User: A tyrosine on a strand, flanked by a lysine and a serine, stands out at a site on the cyclophilin TM1367-like domain-containing protein from Vulcanisaeta. How does my minibinder sit against it?

Target sequence: MENELILEVRDLGNIIIKLEPAISPLTYARLGKSLPARANAIKYSQVIIIPLDLGLVSEGKRTSLKPYEVGYWVKKRSLVIALNNIDLGEQVNVLGYVINGAELLNKLNGGYSIRLLIK

Starting binder: MKAEMSDEERAFFKQMMRKMRDEARQTSDEDEKEFLRQSIRSFAIIYADEDPDLYKRLLEEVKQ

The two are predicted to dock like this:
């Protein structure tokens, strides 16, 4: 019963995200139904964006993230990982935060093939 | 800080979408081709405001 999202970044290693289901329970549930999945992720404006279409699910009132928080950027239909304090200006459903692999996130440049799974 | 795409990031985004179009045209693996088509659509959603018709042109070129 471990709530960890694992991102397997091809050729680079793994990032482990602690999921906190109570923050955005509907988004968490849809995430679980969508995985495992594969995505071409990209680093953009102090975030890592991982396209994953979970449908239109608005939960909470957050539009910003703190460093290493992970959320679902509803308008972009993507998971998003903040690398710094970032204001998206749009709804983000917070899911959790990075607990391992942050140094890998900072080294990312450009696009990467990622496999996503929940443990 | 605000999430804004720099000129360099915009150029790189377009380059990645074109690379995915090229790979999709070249692969004989239908599952990989569909993954690349979906990746182009996903990138278009993220890219949205710069050239909204680019992904349509790229997806049509995959068919050719």

Model: That tyrosine is the target's Tyr44, which meets binder Met5 and Glu9. The binder's opening loop runs beside target Ile86 and Asp87, its first helix covers Ile42 and Gly110, and its second helix crosses the strands from Arg38 toward Lys76. All structures and effects here come from a structural model, so they are plausible predictions that no measurement has checked.

User: What does I45F do in the binder's second helix?

Model: Predicted binding is greatly improved, and this candidate becomes the parent sequence, the base for further mutations. Ile45 rests against target Lys76, while Phe45 reaches Arg77 too, probably because a broad ring suits the long carbon stems of these side chains. Elsewhere, binder Phe13 gains contact with target Tyr44, and binder Met20 and Ser39 settle against target Asn40.

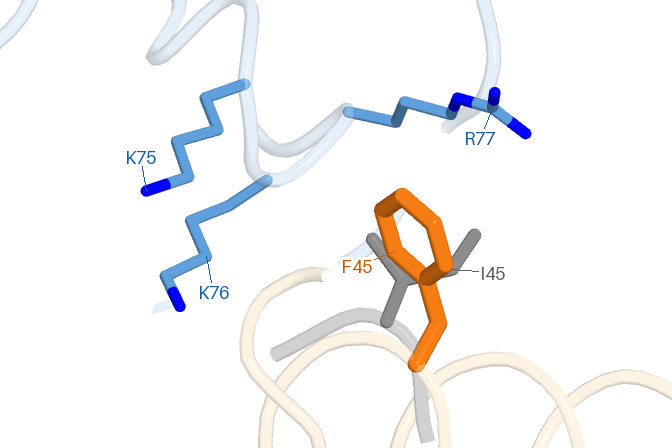
I45F is shown with the old side chain in gray, the new one in orange, and target Lys75, Lys76 and Arg77 in blue. These views use one predicted model apiece and draw its polar contacts as dashes; the text counts only contacts that most of the models share.

User: What about F13I, in the first helix?

Model: The modelled interaction gets weaker, so Phe13 stays. Its ring spans target Ile42 and Tyr44, whereas the shorter isoleucine reaches only Ile42. Binder Ile46 also trades target Ile49 for Pro51 and loses its backbone hydrogen bond to Lys76.

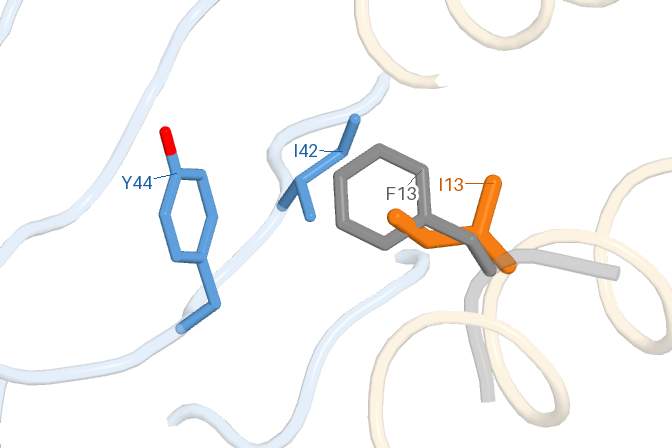
F13I is shown beside target Ile42 and Tyr44.

User: How does F45Y fare?

Model: It is predicted to be very harmful, and Phe45 is retained. Phenylalanine lies against target Lys76 and Arg77, but with tyrosine the binder cannot be placed reliably. The added hydroxyl may be hard to accommodate, though there are no dependable contacts to show why.

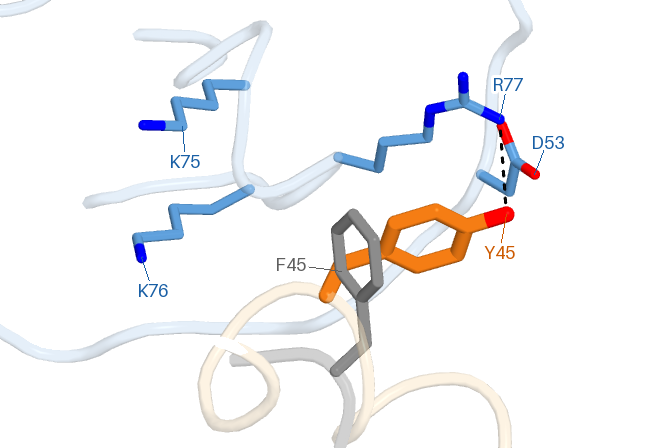
F45Y is shown with target Asp53, Lys75, Lys76 and Arg77.

User: And A3T, in the opening loop?

Model: This candidate is predicted to bind much more weakly and is set aside. In the parent sequence, Ala3 touches target Ile86 and forms a backbone hydrogen bond with Asp87. Thr3 holds no lasting contact, and the hydrogen bonds from binder Met1 to target Asp87 and binder Glu9 to target Ser45 disappear. A branched side chain may keep the loop from lying close to the target.

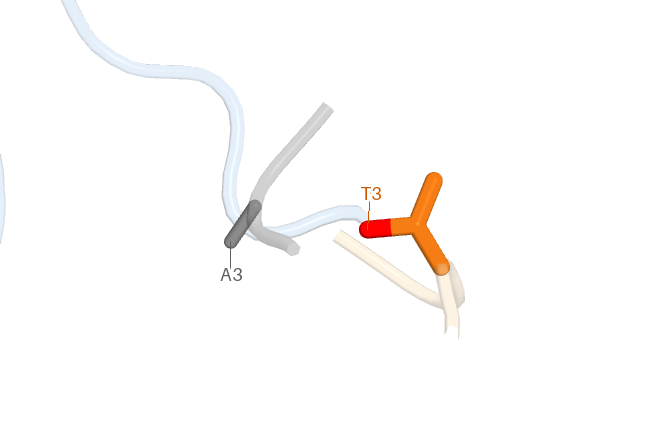
A3T is shown with the old binder laid onto the new pose and no target residue near enough to draw.

User: What happens next door with K2H?

Model: Predicted binding is reduced, so Lys2 remains. Lysine only grazes target Ser45, Ile86 and Asp87, and histidine just brushes Leu88. However, binder Met1 and Ala3 lose their backbone hydrogen bonds with target Asp87, and Ala3 leaves Ile86. A residue with little contact of its own may still position its neighbours.

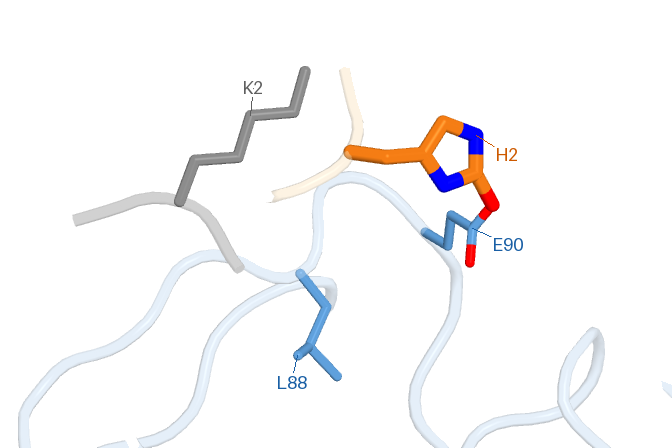
K2H is shown near target Leu88 and Glu90, with the old binder laid onto the new pose.

User: What does E9D do in the first helix?

Model: It is predicted to be helpful and enters the parent sequence. Glu9 lies against target Tyr44 and hydrogen bonds to the backbone of Ser45. The shorter Asp9 keeps the charge and the tyrosine contact but drops that bond, so the contacts do not explain the gain.

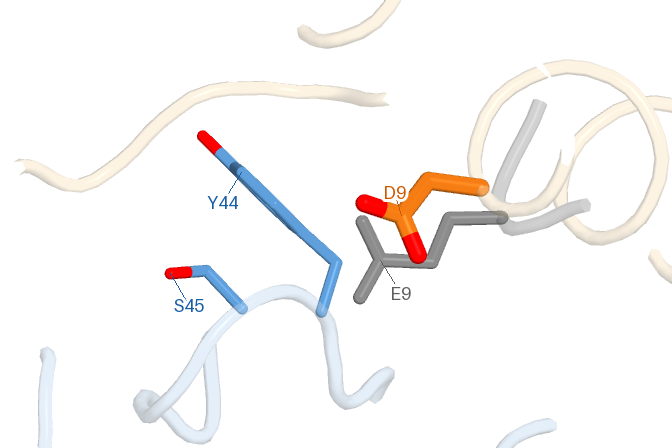
E9D is shown beside target Tyr44 and Ser45.

User: How about M5Q, in the opening loop?

Model: The modelled interaction gets much weaker, and Met5 is kept. Both side chains touch target Tyr44, but a polar amide is probably a poorer partner for the ring than methionine's greasy, sulfur-bearing chain. Binder Met1 also loses target Ile86, and binder Glu50 loses its salt bridge with target Lys75.

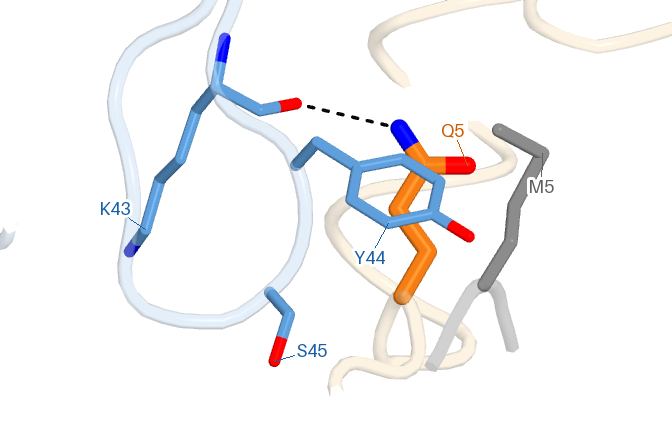
M5Q is shown with target Lys43, Tyr44 and Ser45.

User: What if M16Q and E50G come together?

Model: The candidate is predicted to bind more tightly, and both mutations are carried forward. In the first helix, Met16 touches target Gly110, while Gln16 meets Ile42 and hydrogen bonds to the backbone of Gly111. In the loop after the second helix, Gly50 gives up glutamate's packing and salt bridge with target Lys75. The new hydrogen bond may outweigh that loss, but neither mutation is tested alone.

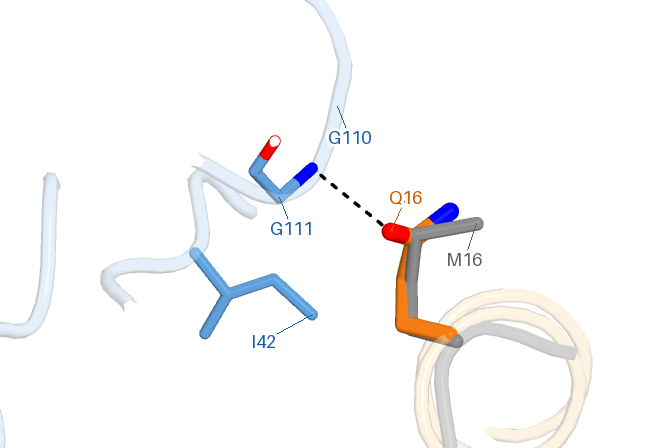
M16Q is shown with target Ile42, Gly110 and Gly111.

User: What is the effect of F12N, in the first helix?

Model: Predicted binding is improved, making this the new parent sequence. Phe12 touches target Ile42 and Gly110, and Asn12 keeps only Gly110. Meanwhile, binder Gln16 settles against target Gly111, and binder Asp9 exchanges its contact with target Tyr44 for a hydrogen bond to the Ser45 backbone. A smaller, polar residue may let its neighbours fit better.

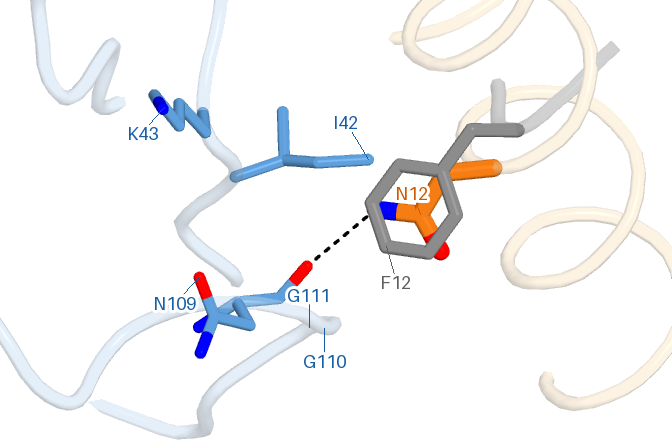
F12N is shown with target Ile42, Lys43, Gly110 and Gly111.

User: And F13S with I46F, one in each of those helices?

Model: Together they are predicted to be very harmful, and neither is adopted. Ser13 hydrogen bonds to target Tyr44 but loses the ring's packing against Ile42 and Tyr44. Phe46 keeps isoleucine's contacts with target Tyr44 and Ile49 and adds packing against Trp73 and Lys76. Binder Asp9 gains contacts, while binder Gln16 leaves target Gly110. Lost nonpolar cover at position 13, crowding at 46, or both could be responsible.

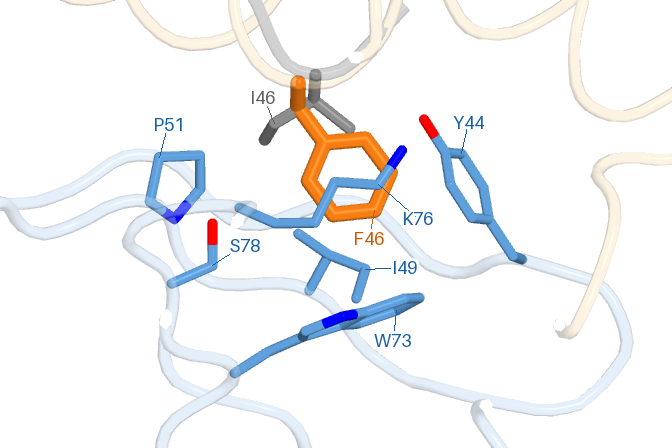
I46F is shown among target Tyr44, Ile49, Trp73 and Lys76.

User: What does I46Y do alone?

Model: Predicted binding is sharply reduced, so Ile46 stays. Tyrosine retains isoleucine's contacts, hydrogen bonds to target Tyr44 and presses against Trp73, Lys76 and Ser78. Yet binder Ala3 loses target Ile86 and Leu88, and binder Asp9 loses its bond to target Ser45. The large ring may gain local contacts by shifting the rest of the binder out of place.

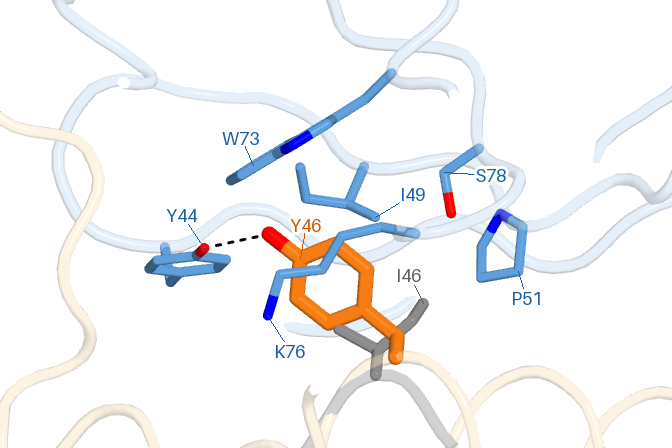
I46Y is shown among target Tyr44, Ile49, Trp73, Lys76 and Ser78.

User: How does F13V compare with the parent sequence?

Model: It is predicted to bind more weakly and is dropped. Like isoleucine, valine touches target Ile42 but misses Tyr44, suggesting that the ring's reach matters. Binder Asp9, Gln16 and Phe43 also lose their respective contacts with target Ser45, Ile42 and Pro51.

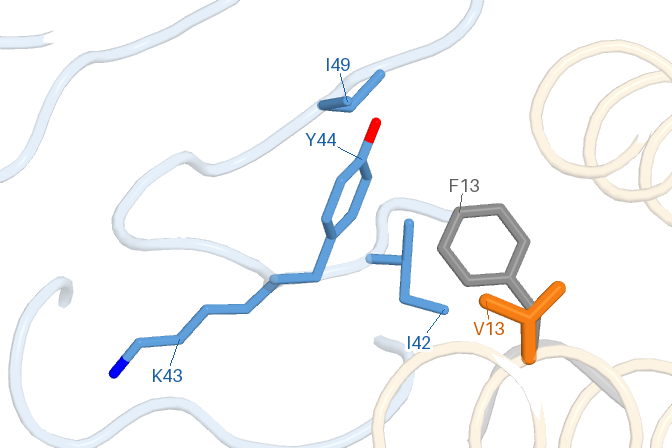
F13V is shown with target Ile42, Lys43, Tyr44 and Ile49.

User: What about D9E?

Model: Predicted binding is essentially unchanged, and the parent sequence keeps Asp9. Either acid now hydrogen bonds to the backbone of target Ser45. Aspartate's earlier advantage may therefore depend on the surrounding residues, which have since changed.

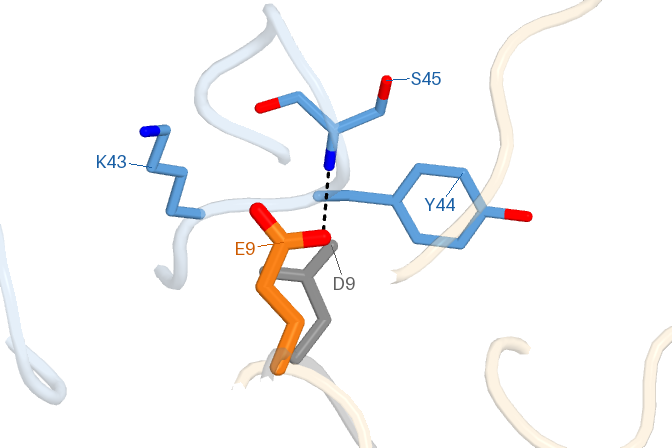
D9E is shown beside target Lys43, Tyr44 and Ser45.

User: What comes of pairing E4H with N12I?

Model: The modelled interaction gets weaker, so both are left out. In the opening loop, Glu4 hydrogen bonds through its backbone to target Ser45, while His4 makes no persistent contact. Ile12 touches target Ile42 where asparagine touches Gly110. Either mutation could account for the decline.

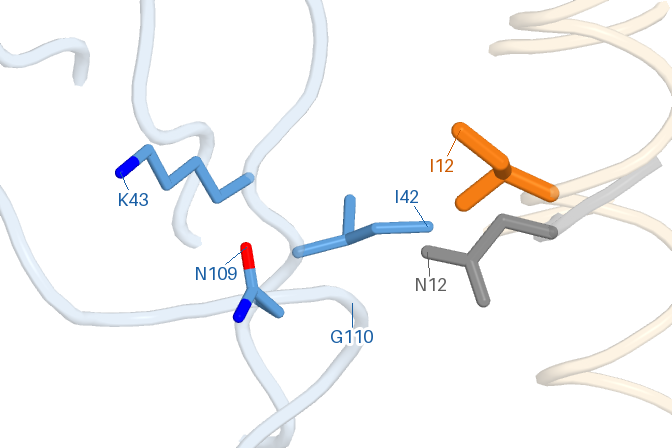
N12I is shown with target Ile42, Lys43, Asn109 and Gly110.

User: And N12M by itself?

Model: This mutation is predicted to be harmful, and Asn12 remains. Methionine still touches target Gly110, but binder Gln16 loses its own contact there, and binder Asp9 returns to target Tyr44. The longer, nonpolar chain may compete with Gln16 for room at the glycine loop.

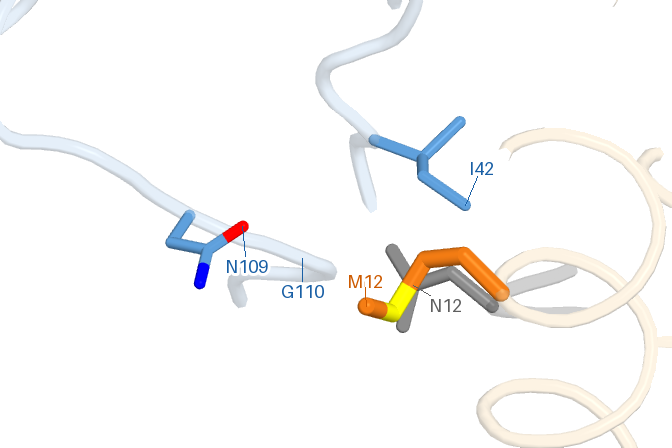
N12M is shown with target Ile42, Asn109 and Gly110.

User: How do N12F and L36Q fare together?

Model: Predicted binding is reduced, and the parent sequence stands. In the second helix, Leu36 only skims target Asn40, whereas Gln36 hydrogen bonds to it. Phe12 regains target Ile42, but binder Asp9 loses its bond to target Ser45 and binder Gln16 its packing against target Gly111. This mirrors F12N and points toward phenylalanine as a cause, though the separate effect of L36Q is unknown.

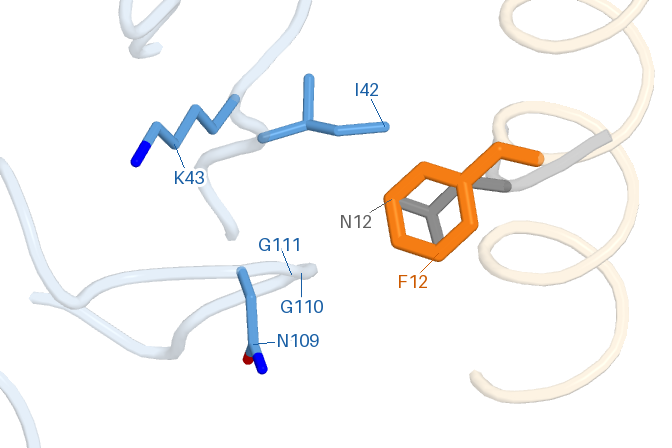
N12F is shown with target Ile42, Lys43, Gly110 and Gly111.

User: What does D49R do in the loop after the second helix?

Model: The candidate is predicted to bind more weakly, so Asp49 stays. Aspartate forms a salt bridge with target Lys76, despite sitting near the similarly charged Glu90. Arginine instead puts a positive charge beside Lys76, and binder Ile46 loses its backbone hydrogen bond to that lysine. Swapping attraction for repulsion is the likely cost.

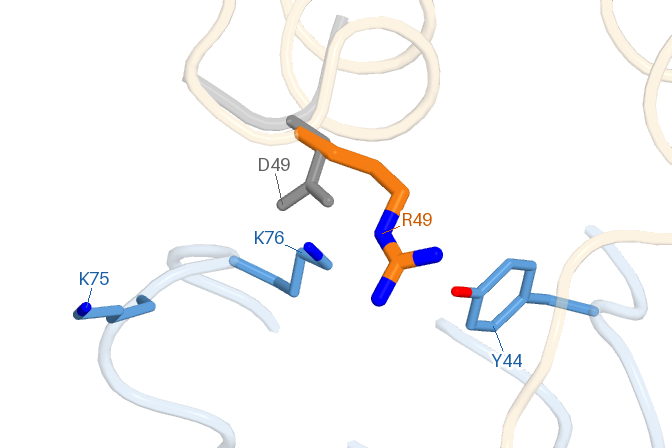
D49R is shown with target Tyr44, Lys75 and Lys76.

User: Which candidate is best overall?

Model: The one carrying E9D, F12N, M16Q, I45F and E50G, which is predicted to bind far more tightly than the start and has a confidently modelled interface.

Final binder: MKAEMSDEDRANFKQQMRKMRDEARQTSDEDEKEFLRQSIRSFAFIYADGDPDLYKRLLEEVKQ

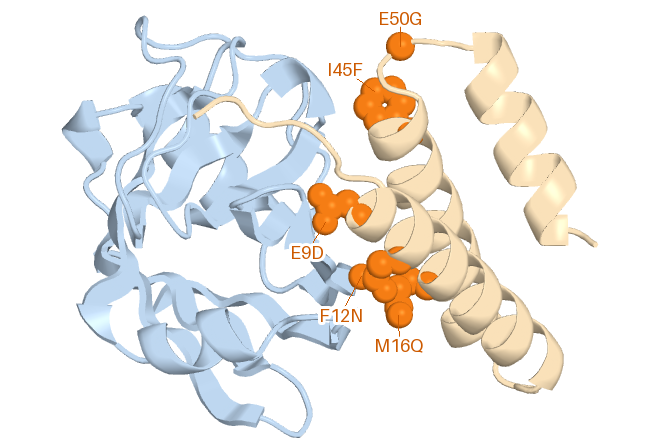
The whole complex is shown with the target in pale blue, the binder in pale orange, and side chains that differ from the start as orange spheres.

User: What does this target want from a binder?

Model: The predictions favor a closely fitted nonpolar centre. Binder Phe13 spans target Ile42 and Tyr44, binder Met5 lies against that tyrosine, and binder Ile46 meets both it and Ile49. Beside them, binder Phe45 covers target Lys76 and Arg77. Binder Glu32, Phe35, Ser39, Ser42 and Phe43 extend the interface over target Arg38, Asn40 and Pro51, though no candidate tests them.

Around that centre, they favor a small Ala3, with Lys2 beside it, where the opening loop pairs with the backbone of target Asp87. Polar side chains suit the other edges: either acid at binder position 9 for target Ser45, binder Asn12 and possibly Gln16 for target Gly110 and Gly111, and binder Asp49 for target Lys76.

On the binder, the predictions argue against smaller side chains at position 13, tyrosine at 45 or 46, histidine at 2, threonine at 3, glutamine at 5, bulky nonpolar residues at 12 and a positive charge at 49. They favor side chains that fit their own spot while leaving the neighbouring contacts and backbone hydrogen bonds in place.